Substitutions in a minibinder against a Myxococcus DUF2218 protein

The target is a DUF2218 domain-containing protein from Myxococcus.

Target sequence: MGVRTKGRRRLHREGRLFIWWVDAADGPEKVLHVIADDKRFHVQYPLEQPAEEGFLAVVGREFPGLPDAGSCWIRVRVPTWDSTAVGPGFVRRLIDWALTPDKPLLRVDWRGKPEEGGDAPSH

Starting binder: SEEDERELREYRRDESRYPQQRDQFERLYRRYRQITDPEEQREFMRYMRLAYRMFRAWREFNENQ

The two are predicted to dock like this:
């Protein structure tokens, strides 16, 4: 019964189903949402970020390399991709990177800058 | 601006069921109040709107499942 799936796309990857969509909002504050069907993987990617300072908000518990994922809202620096045009290809690359074990991870603040210790929010 | 301040008060008011997120927005609000550069303040307000919308989308998804 997919009443809430209007405008949401499906992507199958390695035996898993992911649902993704772009948040409908006026202006440049659009967000790409990607969530696994089991709800363990859940990330949010703000669109129109600077290419070298982009970040991803980690919401779900499944994010290899972040042992406290799912306990609070965590931002991590993302790679510089050749293209960030929203579509199935980009979403697959984002999922591939996000689920890569042993990848370098850098926590960042709301501007995408590295977090400093004692002044950081709870995440 | 006065409109931004009103919007921020709404963000802070409505999250009693999620005290960790309410505390996060309280910290953001205090930080917003300390920014004196108008361009930096506009950037921070844009982030606060984005953060709130991302939280509301997450909340709606979790509560409707």
């Amino acid at each position: 019964m997919g009443v809430r799936t209007k405008g949401r796309r499906r992507l199958h990857r390695e035996g898993r189903l992911f649902i993704w969509w772009v948040d409908a909002a006026d202006g440049p504050e659009k967000v790409l949402h990607v969530i696994a069907d089991d709800k363990r993987f859940h990330v949010q990617y703000p669109l129109e970020q600077p290419a070298e300072e982009g970040f991803l908000a980690v919401v779900g518990r499944e994010f290899p390399g972040l042992p406290d994922a799912g306990s609070c809202w965590i931002r991590v620096r993302v790679p510089t991709w050749d293209s960030t045009a929203v579509g199935p290809g980009f979403v697959r690359r984002l999922i591939d990177w996000a689920l890569t074990p042993d990848k370098p991870l850098l926590r960042v603040d709301w501007r995408g800058k590295p977090e400093e210790g004692g002044d950081a929010p709870s995440h | 601006s006065e409109e931004d301040e009103r919007e921020l008060r709404e963000y802070r008011r409505d999250e009693s069921r999620y005290p960790q997120q309410r505390d996060q927005f309280e910290r953001l609000y205090r930080r917003y109040r300390q920014i004196t550069d108008p361009e930096e303040q506009r950037e921070f307000m844009r982030y606060m709107r984005l953060a709130y919308r991302m939280f509301r989308a997450w909340r709606e998804f979790n509560e409707n499942q």

All structures and binding outcomes here are predictions, with no measured affinities behind them.

The first mutant combines R49A and R53L in binder helix 3. The starting design has no reliable pose, so neither arginine has assignable contacts. The calculation disfavors the pair, and with the mutant also unplaced, contacts cannot say why.

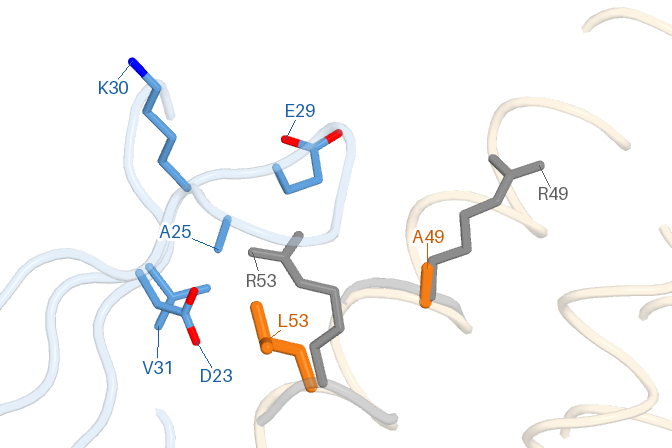
R53L and R49A near target D23, E29 and V31, with old side chains gray, new ones orange and target residues blue. Throughout, dashed lines are the polar contacts of just the one model drawn; some don't hold up in repeat predictions, and the text doesn't count them.

Q20P and M54Q alter helices 2 and 3 of the same unplaced parent. They are predicted to diminish binding, and no convincing pose emerges. Proline may strain its helix, or position 54 may need a hydrophobic side chain.

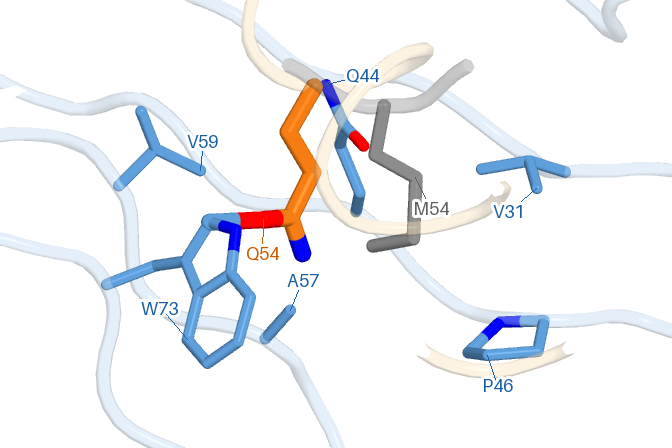
M54Q among target V31, Q44, V59 and W73.

Q21F and Y47F put phenylalanines in helices 2 and 3, again with no known contacts to lose. This mutant is favored and becomes the parent. A pose now appears, with binder F21 against target C72 and W73, and binder F47 against target W110. Covering these tryptophans plausibly anchors the helices, though neither substitution is tested alone.

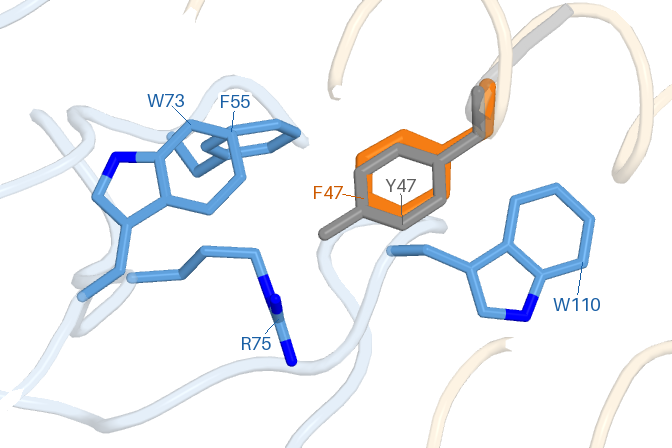
Y47F beside target F55, W73, R75 and W110.

Next come R31E and M54L. Binder R31 grazes target W110, while binder M54 rests on target V31, Q44, A57 and W73, with a backbone hydrogen bond to Q44. The pair is predicted to boost binding greatly, and both are carried forward. In a shifted pose, E31 hydrogen-bonds to target W110 and forms a salt bridge with R111, while L54 lies against target H42, Q44, V59 and W73. Binder Q24 and L28 also engage W73, and binder F21 reaches V59, though some other contacts lapse. Charge complementarity and a better hydrophobic fit could both contribute.

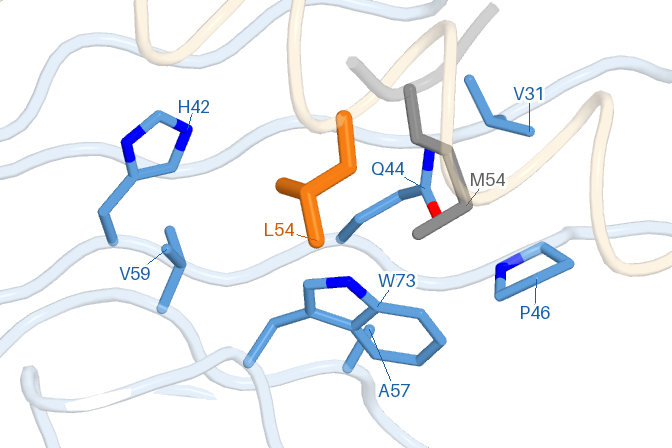
M54L among target H42, Q44, V59 and W73.

I35F replaces a loop residue lying on target W110, and A57Y one that brushes target W21, H33 and H42. The calculation strongly disfavors them, so the parent stays. Y57 does settle on W21 and H33, but F35 only skims target R111, and binder E31 loses its salt bridge. The larger rings may unseat the binder.

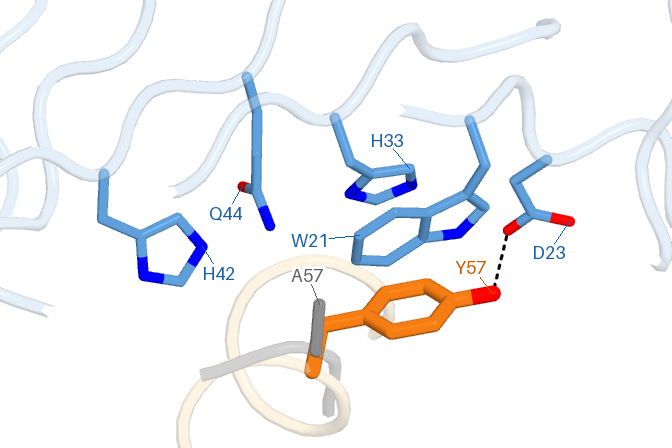
A57Y beside target W21, H33 and H42.

L50H and R53N fall a turn apart on helix 3. L50 contacts target E29 and P46 and makes a backbone hydrogen bond with target Q44. R53 pairs with target D23 and hydrogen-bonds to the backbone of D23 and E29. Predicted binding diminishes sharply. No dependable pose remains, perhaps because histidine is too polar for the leucine's site or asparagine too short to replace arginine.

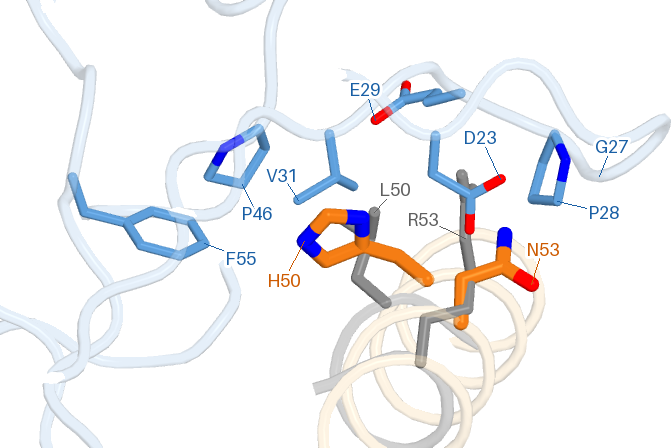
R53N and L50H near target D23, E29, V31 and P46.

F21Y adds a hydroxyl to the ring on target V59 and W73, while R53A truncates the arginine holding target D23. This mutant is heavily disfavored. Y21 finds no lasting partner, and A53 scarcely reaches target A25 and Q44. Losing the arginine's polar network is a likely cost, although the hydroxyl may also suit its nonpolar site poorly.

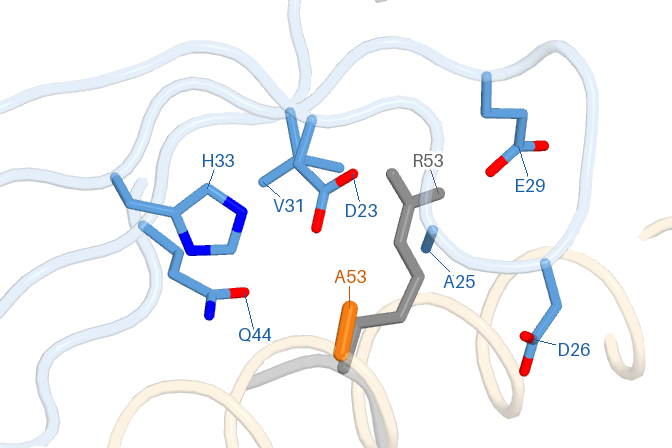
R53A near target D23, A25, E29 and Q44.

E40R reverses a charge paired with target R111, and F44Y modifies a ring resting on target W110. Together they are predicted to diminish binding greatly. The binder shifts: R40 has no stable contact, Y44 hydrogen-bonds to R111, and binder Q24 leaves target W73 for R75. Repulsion between R40 and R111 may drive the rearrangement.

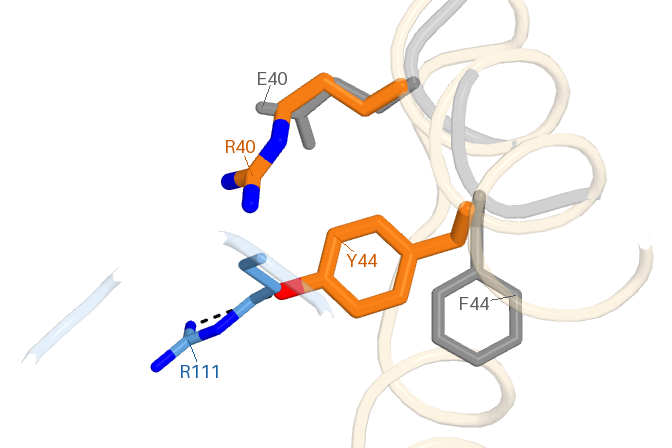
F44Y and E40R with target R111, the old binder overlaid on the new pose.

Q20E and N64G change residues that only brush the target, Q20 at target G70, S71 and C72, and N64 at target G2. The calculation strongly disfavors the pair. E20 stays marginal and G64 makes no steady contact, but binder F21, Q24 and L28 lose interactions with target V59 or W73. The local contacts do not explain so large an effect.

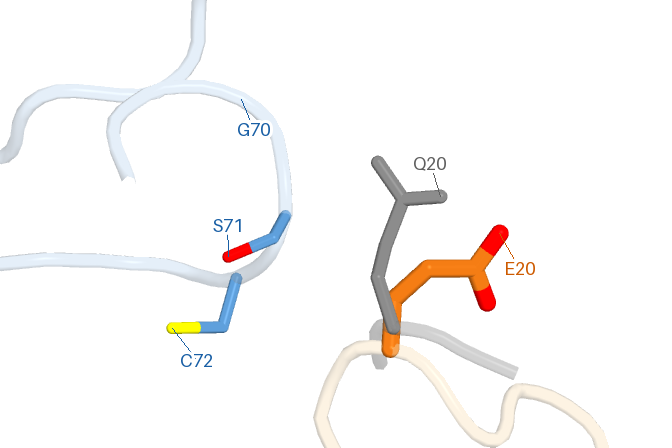
Q20E beside target G70, S71 and C72.

In the R56H and F61Y mutant, the original arginine pairs with target D26 and the phenylalanine lies on target R8, W21 and I35. Modelled binding falls steeply. Y61 keeps those neighbours, whereas H56 loses the salt bridge and helix 2 loosens around target W73. The shorter, mostly neutral histidine is the more obvious suspect, but its effect is not isolated.

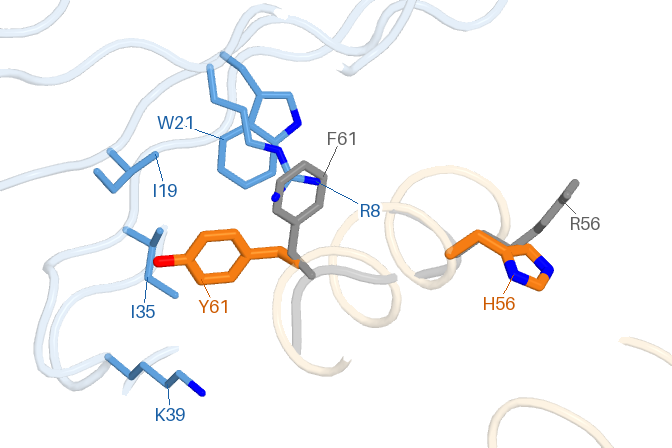
F61Y and R56H with target R8, W21 and I35, the old binder overlaid on the new pose.

E60F and N62W add aromatics near the binder's C terminus, where E60 touches target V3 and pairs with R8, and N62 grazes target K39. They are strongly disfavored. F60 retains only V3, while W62 lies on K39 and hydrogen-bonds to target H42. These contacts apparently cannot repay the lost salt bridge and the losses at target W73 and Q44.

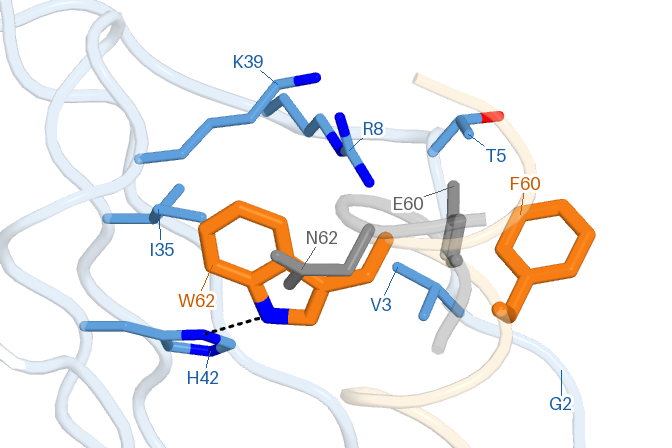
E60F and N62W near target V3, R8, K39 and H42.

F21G removes the ring covering target V59 and W73, and L50Y enlarges the residue on target E29 and P46. The pair is predicted to diminish binding severely. The binder can no longer be placed reliably. Glycine probably costs packing and helix stability, and tyrosine may crowd its site.

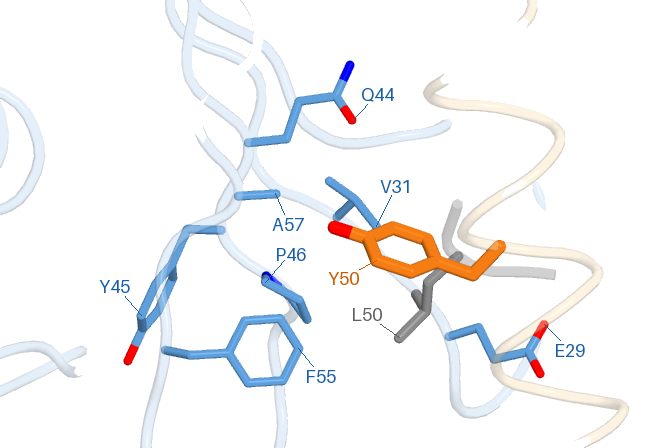
L50Y among target E29, Q44, P46 and F55.

Q20E returns, now with R27Y, at positions that lightly touch the target's G70–C72 loop and P121, respectively. The calculation disfavors this mutant by a wide margin. E20 skims target C72 and W73, Y27 has no regular partner, and binder F21, Q24 and L28 again lose contacts. The repeated pattern suggests that glutamate is unwelcome at position 20, without revealing why.

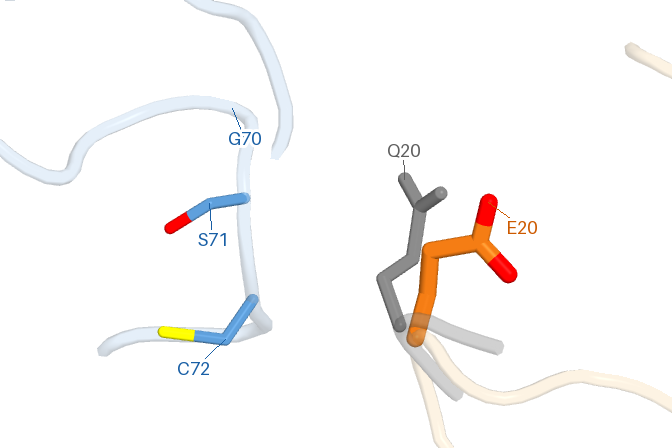
Q20E with target loop residues G70, S71 and C72.

L28V shortens a side chain on target W73, and E40K replaces the acid paired with target R111. Predicted binding is much diminished. V28 no longer reaches the target, and K40 merely brushes target W110. As with E40R, a positive charge probably suits the R111 region badly, though the lost leucine packing may matter too.

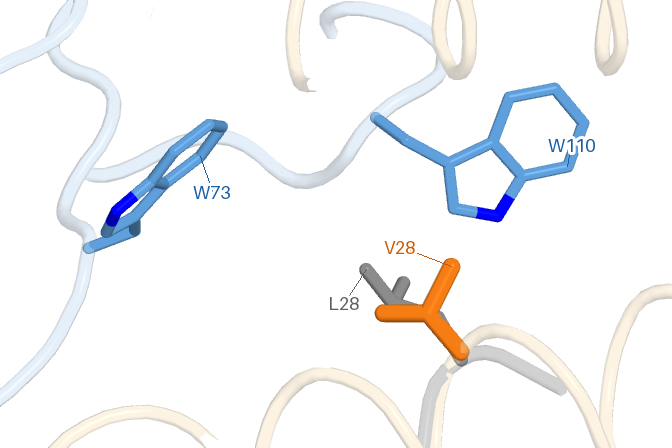
L28V near target W73 and W110.

Q20Y alters the light contact with the target's G70–C72 loop, while E31H replaces the glutamate bonded to target W110 and R111. This combination is heavily disfavored and yields no trustworthy pose. Either bulk beside the loop or loss of the carboxylate could be responsible.

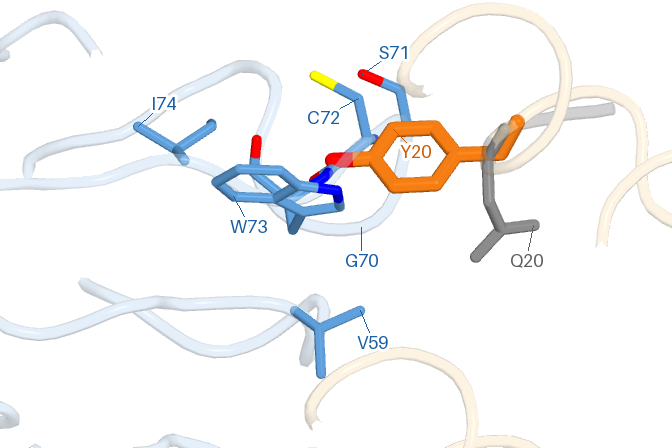
Q20Y overlaid on the parent's pose, near target S71, C72 and W73.

E31N changes that same glutamate, and R46K shortens an arginine paired with target E29. They are predicted to diminish binding substantially. N31 holds no steady contact, K46 hardly reaches E29, and binder I35 comes off target W110. Charge and reach both seem to matter, since neither conservative replacement preserves its salt bridge.

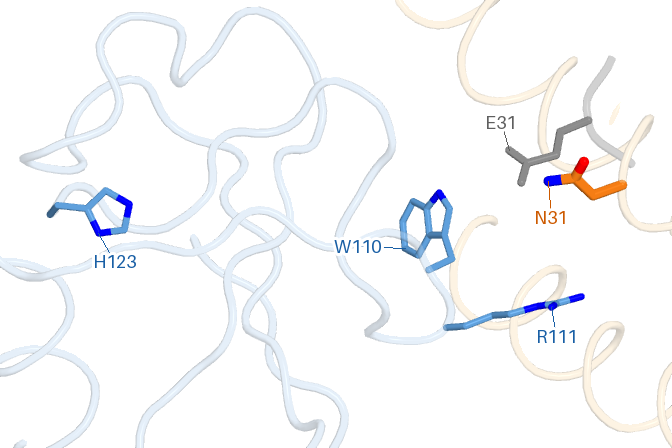
E31N near target W110, R111 and H123.

F47Y restores the starting tyrosine where the ring meets target W73, R75 and W110, and A51G removes a methyl group lying on W73. The calculation favors this mutant, and both substitutions are kept. Y47 has the same partners, while G51 only grazes W73. Binder Q20 now rests on target S71, and binder E40 and E43 on W110, although binder E31 loses its salt bridge. The extra room may let the helices settle, but the hydroxyl's contribution cannot be separated.

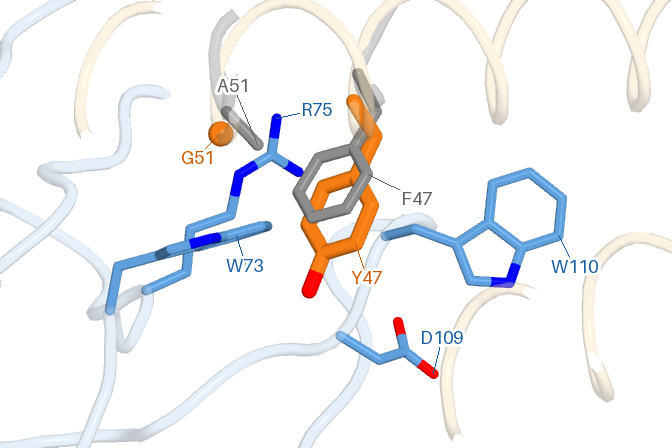
F47Y and A51G beside target W73, R75 and W110.

This last mutant is the best overall and is strongly favored over the start, from which it differs by Q21F, R31E, A51G and M54L.

Final binder: SEEDERELREYRRDESRYPQFRDQFERLYREYRQITDPEEQREFMRYMRLGYRLFRAWREFNENQ

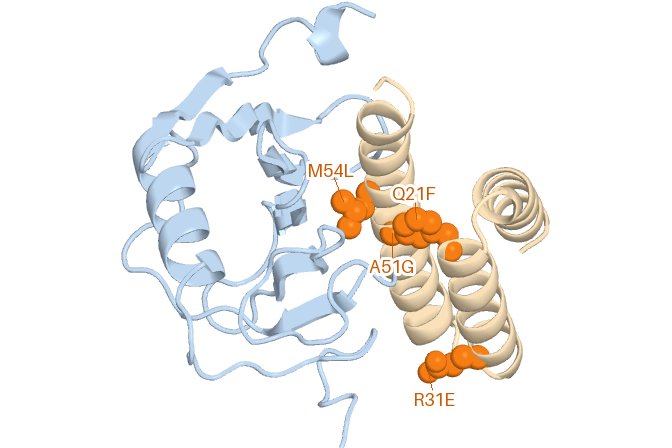
The final complex, with the target pale blue, the binder pale orange and side chains that differ from the start as orange spheres.

The predictions favor a binder that surrounds the target's W73 and W110. Around W73, that means phenylalanine at binder position 21, leucines at 28 and 54, and a hydrogen-bonding glutamine at 24, with glycine accepted at 51. An aromatic at 47 spans both tryptophans, and phenylalanine and tyrosine each appear there in favored mutants. Binder I35 and F44 cover W110, while binder L50 and F61 extend the packing along helix 3.

Around this core, the calculation prefers complementary polar groups: binder glutamates at 31, 40 and 60 for target W110, R111 and R8, and binder arginines at 46, 53 and 56 for target E29, D23 and D26. It disfavors mutants that remove or reverse these charges, put glutamate at 20, trim 21 or 28, or add rings at 35, 50 or 57. Because every substitution comes with a partner, these individual preferences remain inferences. The most frequent warning in the models is loss of the hydrogen bond from binder Q24 to target W73, even when a mutant gains contacts elsewhere.